The antibody Fv covered a mostly helical surface on the Toprim domain of recombination protein RecR from Synechocystis sp., where nonpolar and aromatic side chains lay beside loops offering backbone hydrogen bonds.

Target sequence: SVICVVSDPRDVIALEKTREFRGKYHVLGGVISPMDGIGPEQLTIQPLLHRVSQPEIKEVILAISPSVEGETTTLYLGKLLQPFTKVTRIAFGLP

Starting design: VH: QVQLQESGPGLVKPSQTLSLTCSFSGFSLTTRMTLYGWIRQPSGKGLEWLAYINYRDGKYYNPSLKSRLTISKDTSKNQVSLKITSVTAADTAVYFCARLTYKGVEYWGQGTLVTVSS VL: DIQMTQSTSSLSASVGDRVTITCRASQRILSSLAWYQQKPGKAVKLLIYYASSLYSGVPSRFSGSGSGTDYTLTISSLQQEDFATYFCQQLLGTQHTFGQGTKLEIK

This is the structural model for those sequences.
């Protein structure tokens, strides 16, 4: 199986409409944003690490929208996961 | 059930290559989300990570030592090996093999002392 | 390259004391931080992972806290067996650097 990581439940709906992905979703509940007072501890990152550790998971796809905060969040998640599992970024939200 | 056992030379002369092997039992080196590697501690000093290797043969080295380090694994023997070239007295340390996850180093070997001396 | 600093190299305390040990990262590490206990002649023990989660089998008097760049290990009521050296380690990215260690000694 593959886990696709998104920031918002609405992104699940958007990706389901493309019919390009058939796997599991993990919703972070936001992006790292110092301006909004949102740090990494307020996101579901530790639950994500637990989920990706399950033996049926083979790959993690990062599909966070490419705002400044989204890119920061994608970079940090990549750094956490890269040595441990296959991580792929997709160009989510490009028209 | 899980065991990590270091094997090394004990004494190495300066400029030679230090070779270490760690034998793992109780799990496979093909397990995802797990790293295997080496950490050292000079006498009376702190811990220094050296290298680790993942299930897909991805290799990660301490950049201050990278030119002298080679990590490898033999999945059929369940072994992970480290070579350090051109050793000096600064490489004298206890060498630990390690199994780690995102939580940290969950399993440490007992450590093997390597002394670099003429 | 993420540097981990434990500014206190040695700390004296008595049994029953509340002790805090600090660790600072040179950049934000997403709470990807572990604490270890090392005693002479004994295997190193993982105490705390992901900054604040207690590892299995570790006494509840140990706790971790912090976020961003500043992290602490707290021992709420020091026991005789807690005199040891404590290390933090960051696990963000491909380099898993350790702090220098803090030795906790009997006062």
């Amino acid at each position: 199986s593959v886990i696709c990581v998104v920031s918002d439940p609405r992104d699940v709906i958007a990706l389901e409409k493309t019919r390009e992905f058939r796997g599991k979703y993990h919703v972070l509940g936001g992006v790292i944003s110092p301006m909004d007072g949102i740090g990494p501890e307020q996101l579901t990152i530790q639950p994500l690490l637990h989920r990706v550790s399950q033996p049926e998971i083979k790959e993690v796809i990062l599909a966070i929208s490419p705002s400044v905060e989204g890119e920061t969040t994608t970079l940090y998640l990549g750094k956490l996961l890269q040595p441990f599992t296959k991580v792929t970024r997709i160009a989510f939200g490009l028209p | 059930q899980v065991q990590l056992q270091e094997s090394g030379p004990g004494l190495v002369k300066p400029s030679q290559t230090l070779s270490l092997t760690c034998s793992f039992s109780g799990f496979s080196l093909t397990t995802r989300m797990t790293l295997y590697g080496w950490i050292r501690q000079p006498s009376g000093k702190g811990l220094e990570w050296l290298a680790y290797i993942n299930y897909r043969d991805g290799k990660y080295y301490n950049p201050s030592l990278k030119s002298r380090l080679t990590i490898s694994k033999d999945t059929s023997k369940n072994q992970v090996s480290l070579k350090i070239t051109s050793v000096t007295a600064a490489d004298t340390a206890v060498y630990f093999c390690a199994r780690l996850t995102y939580k940290g180093v969950e399993y440490w070997g007992q450590g093997t002392l390597v002394t670099v001396s003429s | 390259d993420i540097q981990m600093t434990q500014s206190t190299s040695s700390l004296s305390a008595s049994v029953g004391d509340r002790v805090t040990i600090t660790c600072r990262a040179s950049q934000r590490i997403l709470s990807s931080l572990a604490w270890y206990q090392q005693k002479p002649g004994k295997a190193v023990k993982l105490l705390i992972y992901y900054a604040s989660s207690l590892y299995s089998g570790v006494p509840s008097r140990f706790s971790g806290s912090g976020s961003g760049t500043d992290y602490t290990l707290t021992i709420s009521s020091l026991q005789q067996e807690d005199f040891a050296t404590y290390f933090c380690q960051q696990l963000l990215g491909t380099q898993h650097t350790f702090g220098q260690g803090t030795k906790l000694e009997i006062k």

All structures and changes in binding were computed, and none was measured. Numbering is sequential along each chain. Antibody residues are marked heavy or light, and unmarked residues belong to the target. Each variant was built on and compared with the working design, the best so far.

The first variant was heavy Tyr52Leu/light Arg28Val/light Tyr50Leu. Heavy Tyr52 had grazed Pro83, light Arg28 had rested on Tyr76, and light Tyr50 had covered Gln46 and Leu49. The modelled interaction got weaker. Light Leu50 kept only Gln46, and the other new residues made no lasting contact. Shorter side chains probably covered less of the target, although no single mutation could be blamed.

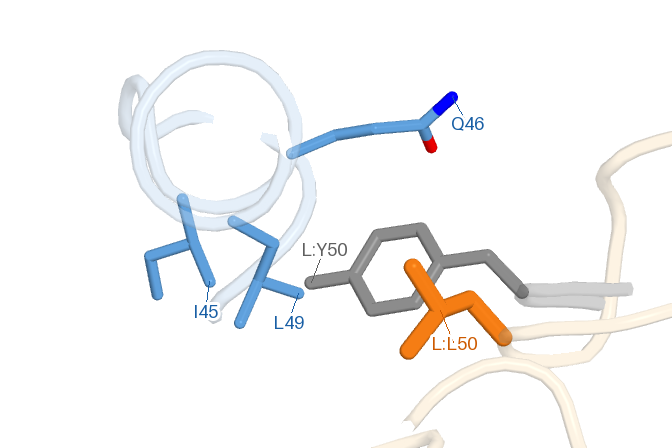
Light Tyr50Leu is shown with the old side chain gray, the new one orange, and target Ile45, Gln46 and Leu49 blue. These views use one predicted model apiece and draw its polar contacts as dashes; the text follows the consensus of the predictions, so the two can differ.

Next came heavy Arg32Phe/Met33Arg/Asn54Phe. Heavy Arg32 had hydrogen-bonded to Thr85 and the backbone of Val52, Gln54 and Ile57. Heavy Met33 had nestled among Val52, Ser53, Phe84 and Thr85, and heavy Asn54 had bonded to the Pro83 backbone. The combination was expected to hurt greatly. Heavy Arg33 took over some of the hydrogen bonds, but both phenylalanines offered only packing. Placing rings at polar sites and a charge at a largely nonpolar one probably mismatched the surface.

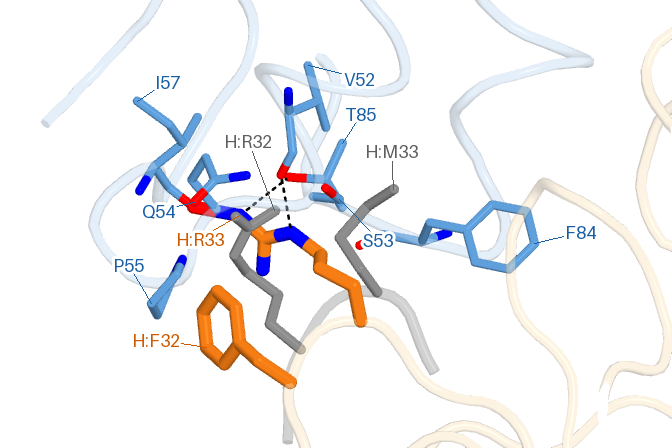
Heavy Arg32Phe/Met33Arg is shown with target Val52, Gln54, Ile57 and Phe84.

In heavy Thr101Tyr/light Leu30Thr, the original threonine had brushed Phe84, while the leucine had contacted Pro40, Ile45, Tyr76 and Leu80. Predicted binding stayed about level, and the variant was set aside. Heavy Tyr101 remained peripheral. Light Thr30 lost Ile45 and Leu80 but hydrogen-bonded to Tyr76, perhaps an even exchange.

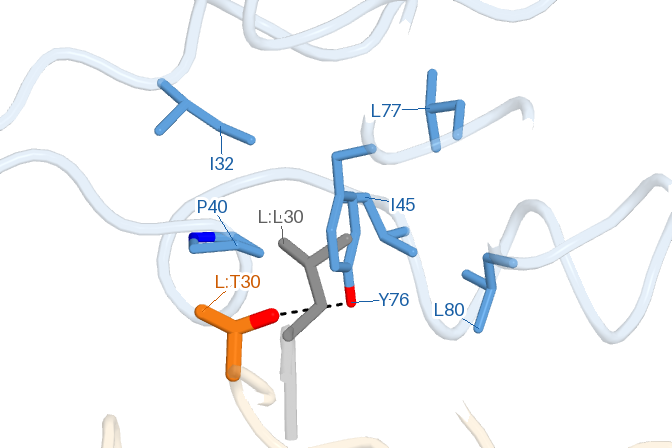
Light Leu30Thr is shown with target Pro40, Ile45, Tyr76 and Leu80.

Heavy Arg32Gln/light Leu30Phe replaced the backbone-binding arginine and the same leucine. The modelled interaction got slightly weaker. Heavy Gln32 preserved the backbone bonds but lost Lys58 and Thr85, while light Phe30 kept Pro40 and Tyr76. An amide can donate hydrogen bonds as arginine does, which may have limited the cost.

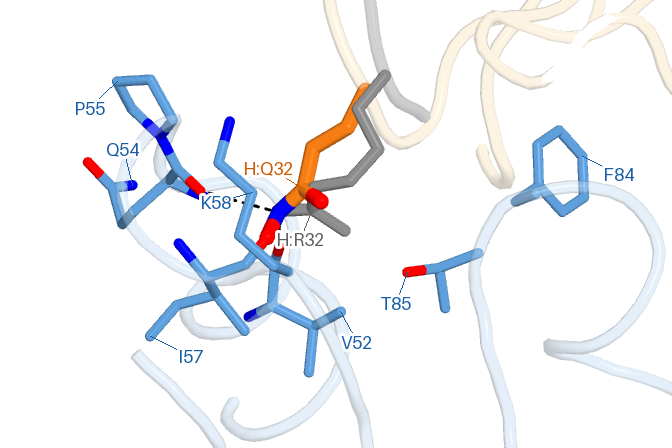
Heavy Arg32Gln is shown with target Val52, Gln54, Ile57 and Thr85.

Heavy Arg32Gly/light Leu30Asp/light Thr94Ile changed both positions again, along with a threonine at the edge of Gln82. These mutations were expected to hurt. Light Ile94 settled against Gln82, but light Asp30 retained only Tyr76, and heavy Gly32 made none of the arginine's hydrogen bonds. The losses probably outweighed the added packing.

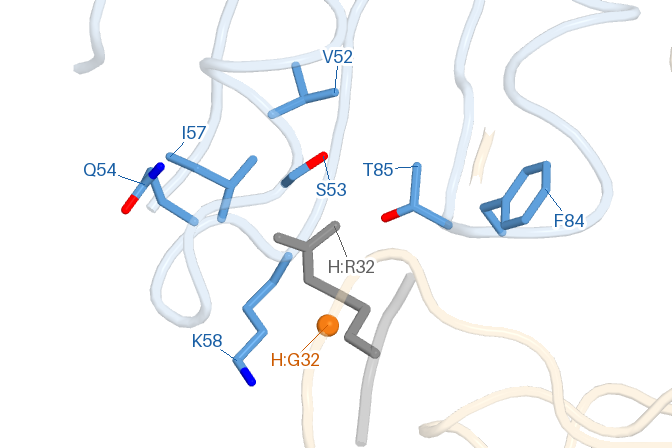
Heavy Arg32Gly is shown with target Val52, Ser53, Gln54 and Ile57.

Heavy Arg56Tyr/Thr101Trp altered an arginine lying against Lys86 and the threonine near Phe84. The modelled interaction became much weaker. Heavy Tyr56 made only glancing contacts, and heavy Trp101 met Ser53. Although unchanged, heavy Arg32 lost its bonds to the target backbone, suggesting that the added bulk displaced it.

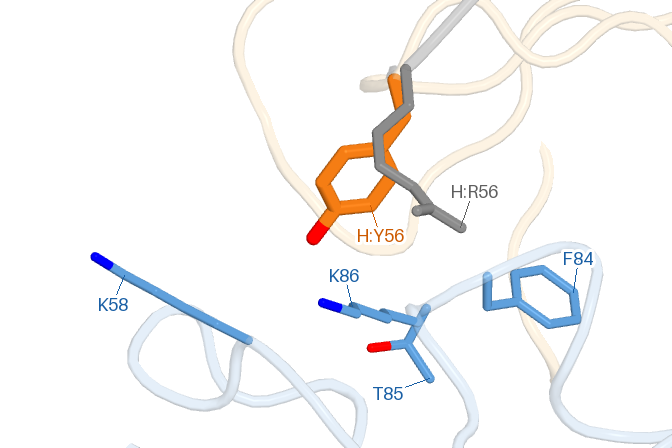
Heavy Arg56Tyr is shown with target Lys58, Phe84, Thr85 and Lys86.

Light Arg28Leu/Tyr49His replaced the arginine on Tyr76 and a framework tyrosine that scarcely reached Gln46. Little changed in predicted binding, so the working design stood. Neither new residue held a contact, and both positions seemed to contribute little.

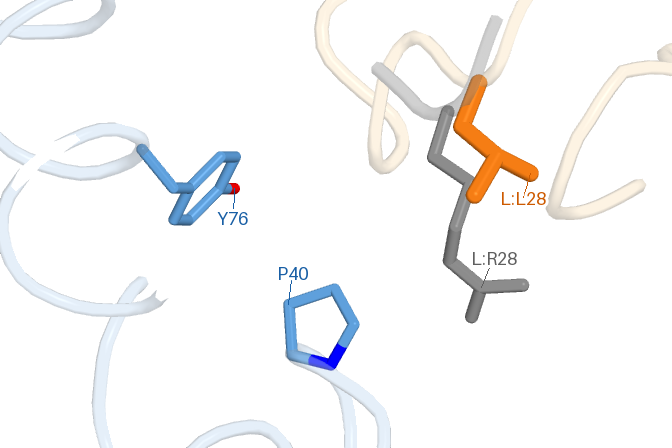
Light Arg28Leu is shown with target Pro40 and Tyr76.

Heavy Arg32Gly/light Leu30Gly/light Gly93Ala involved the backbone-binding arginine, the leuc­ine between Pro40 and Tyr76, and a glycine whose backbone bonded to that of Lys79. The modelled interaction probably got weaker. Both new glycines only skimmed the target, and light Ala93 lost the Lys79 bond. Any penalty may have reflected looser contact across both chains.

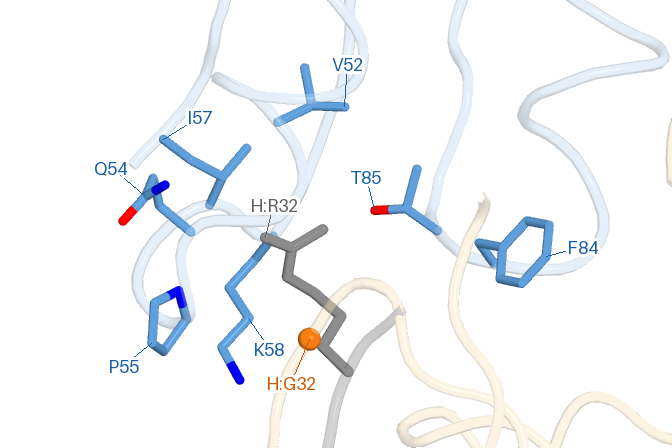
Heavy Arg32Gly is shown with target Pro55, Ile57 and Lys58.

Light Leu30His/Gly93Leu revisited that leucine and the glycine bonded to Lys79. The pair was expected to help, and it entered the working design. Light His30 touched Pro40 and hydrogen-bonded to Glu41, while light Leu93 exchanged the backbone bond for packing against Tyr76, Lys79 and Leu80. Heavy Tyr55 also gained a bond to the Lys86 backbone. The benefit could have come from either mutation or from a shift in the overall fit.

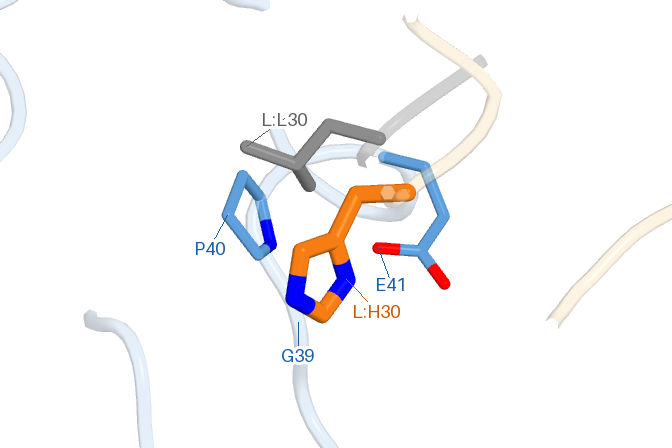
Light Leu30His is shown with target Gly39, Pro40 and Glu41, with the old binder laid onto the new pose.

In heavy Asn54Val/Arg56Lys, the asparagine had touched Pro83 and bonded to its backbone, while the arginine by then only grazed Lys86. A weaker modelled interaction resulted. Heavy Val54 still touched Pro83, and heavy Lys56 had no stable partner. Valine's side chain cannot donate a hydrogen bond, which plausibly explained part of the loss.

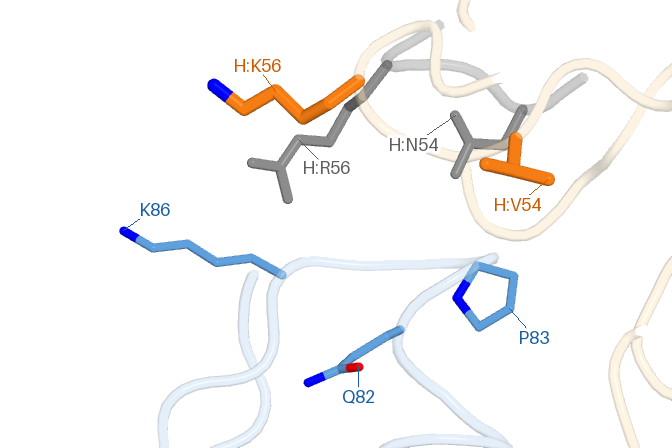
Heavy Asn54Val/Arg56Lys is shown with target Gln82, Pro83 and Lys86.

Heavy Tyr102Trp/light Ser32Ala changed a tyrosine resting on Leu49 and a serine with no consistent contact. The modelled interaction was essentially unchanged, and the variant was not adopted. Heavy Trp102 spread across Gln46, Leu49, His50 and Phe84 and hydrogen-bonded to Ser53, while light Ala32 stayed clear. Packing lost elsewhere, including that of light Leu93 on Lys79, may have offset the larger ring's reach.

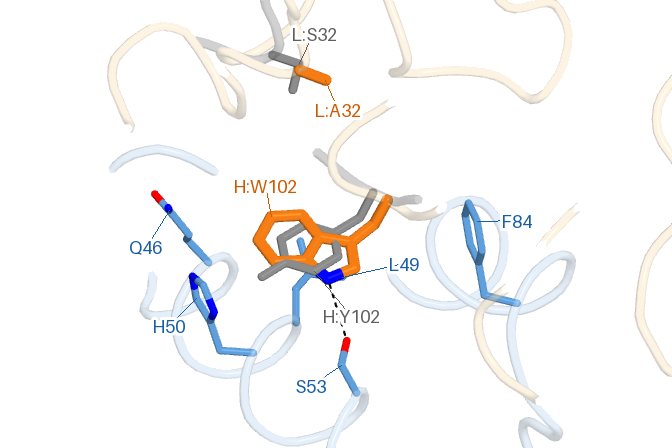
Heavy Tyr102Trp/light Ser32Ala is shown with target Gln46, Leu49, His50 and Ser53.

Heavy Thr34Met/heavy Asn54Phe/light His30Arg replaced a threonine bordering Phe84, the asparagine bonded to Pro83 and the histidine bonded to Glu41. This set was expected to hurt severely. The antibody could not be placed reliably on the target, so contacts offered no explanation. Heavy Asn54Phe had appeared in an earlier large predicted loss, but was never tested alone.

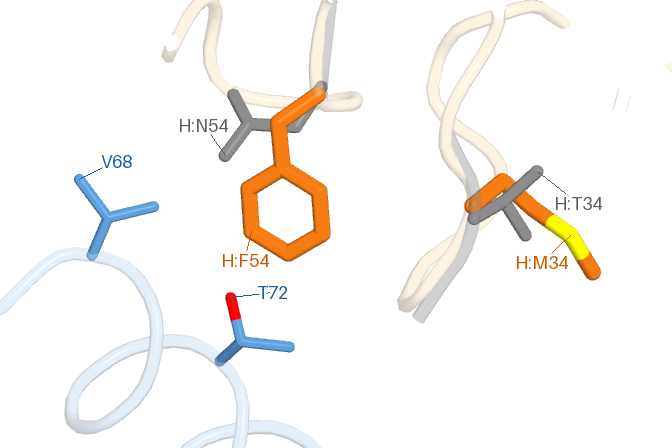
Heavy Thr34Met/Asn54Phe is shown with target Val68 and Thr72, with the old binder laid onto the new pose.

Heavy Tyr102Trp/light Ser32Ala/light Leu93Gly repeated an earlier pair and removed the leucine lying on Tyr76, Lys79 and Leu80. The modelled interaction got slightly stronger, and all three mutations were carried forward. Heavy Trp102 again reached Gln46, Leu49, His50 and Ser53, light Ala32 brushed Leu80, and light Gly93 recovered its backbone bond to Lys79. Because the pair alone had been neutral, glycine appeared preferable in this setting, possibly through that bond. Light His30 meanwhile lost its bond to Glu41.

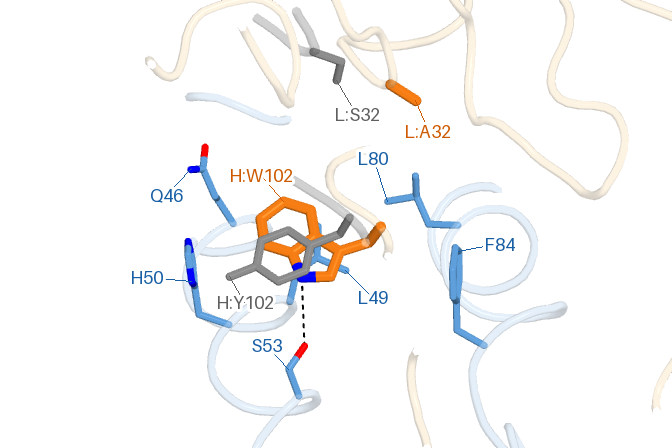
Heavy Tyr102Trp/light Ser32Ala is shown with target Leu49, His50, Ser53 and Leu80.

Heavy Thr34Val/heavy Leu100Ile/light His30Glu followed. Both heavy residues had been marginal neighbours of Phe84, while the histidine had contacted Pro40 and Tyr76, with a backbone hydrogen bond to the latter. The variant was expected to help and became the working design. Heavy Ile100 now packed against Phe84, heavy Val34 stayed marginal, and light Glu30 kept the histidine's contacts. Light Arg28 also reached Pro34, and light Tyr50 reached Pro40. Closer nonpolar packing was a plausible cause, although the mutations were not separated.

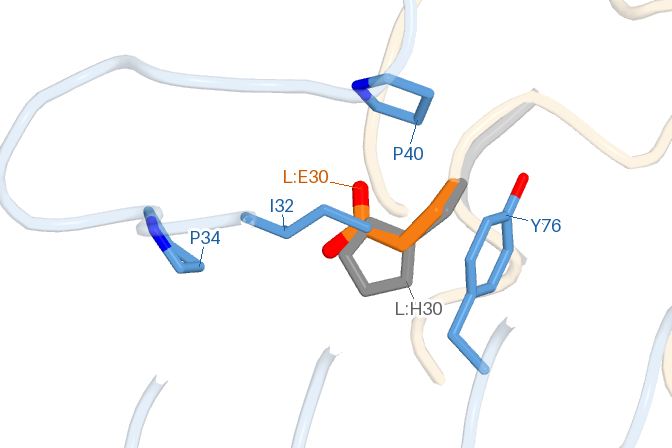
Light His30Glu is shown with target Ile32, Pro34, Pro40 and Tyr76.

In heavy Met33Ser/heavy Thr101Ile/light Leu92Ile, the methionine had contacted Val52, Ser53, Leu81, Phe84 and Thr85. The threonine had grazed Phe84, and the leucine had spanned Tyr76, Lys79 and Leu80. The modelled interaction weakened. Heavy Ser33 retained a backbone bond to Phe84 but packed only against Ser53, heavy Ile101 remained peripheral, and light Ile92 lost Leu80. Serine was probably too small and polar to fill the methionine's site.

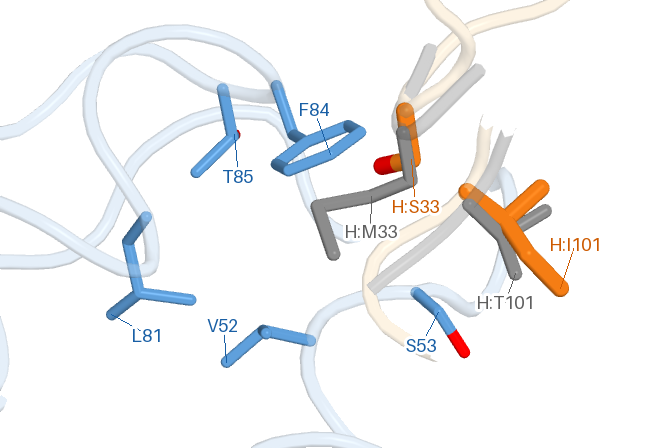
Heavy Met33Ser/Thr101Ile is shown with target Val52, Ser53, Leu81 and Phe84.

The best design overall carried heavy Thr34Val/Leu100Ile/Tyr102Trp and light Leu30Glu/Ser32Ala. Its interface was predicted with confidence, and its modelled interaction was far stronger than that of the starting design.

Final design: VH: QVQLQESGPGLVKPSQTLSLTCSFSGFSLTTRMVLYGWIRQPSGKGLEWLAYINYRDGKYYNPSLKSRLTISKDTSKNQVSLKITSVTAADTAVYFCARITWKGVEYWGQGTLVTVSS VL: DIQMTQSTSSLSASVGDRVTITCRASQRIESALAWYQQKPGKAVKLLIYYASSLYSGVPSRFSGSGSGTDYTLTISSLQQEDFATYFCQQLLGTQHTFGQGTKLEIK

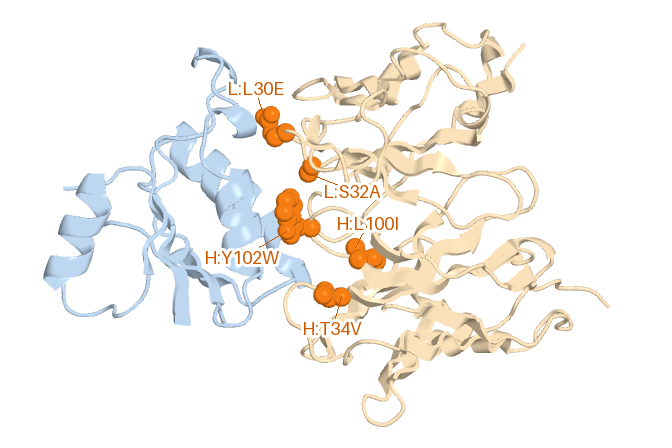
The final complex is shown with the target pale blue, the binder pale orange, and side chains that differ from the start as orange spheres.

Taken together, the predictions favored hydrogen bonds to the target backbone arranged around close nonpolar packing, though most evidence came from combined mutations. They preferred a long donor, arginine, at heavy 32 and a small amide, asparagine, at heavy 54. Around Phe84 they favored hydrophobic heavy Met33 and heavy Ile100, with aromatic heavy Trp102 and light Tyr50 over Gln46 and Leu49. Light Leu92 suited the patch from Tyr76 to Leu80, beside the backbone bond of light Gly93, while light 30 accepted polar residues that kept contact with Pro40. Sets that removed the side-chain donors at heavy 32 or 54, made heavy 33 small or charged, or put large rings at heavy 56 and 101 together were expected to hurt.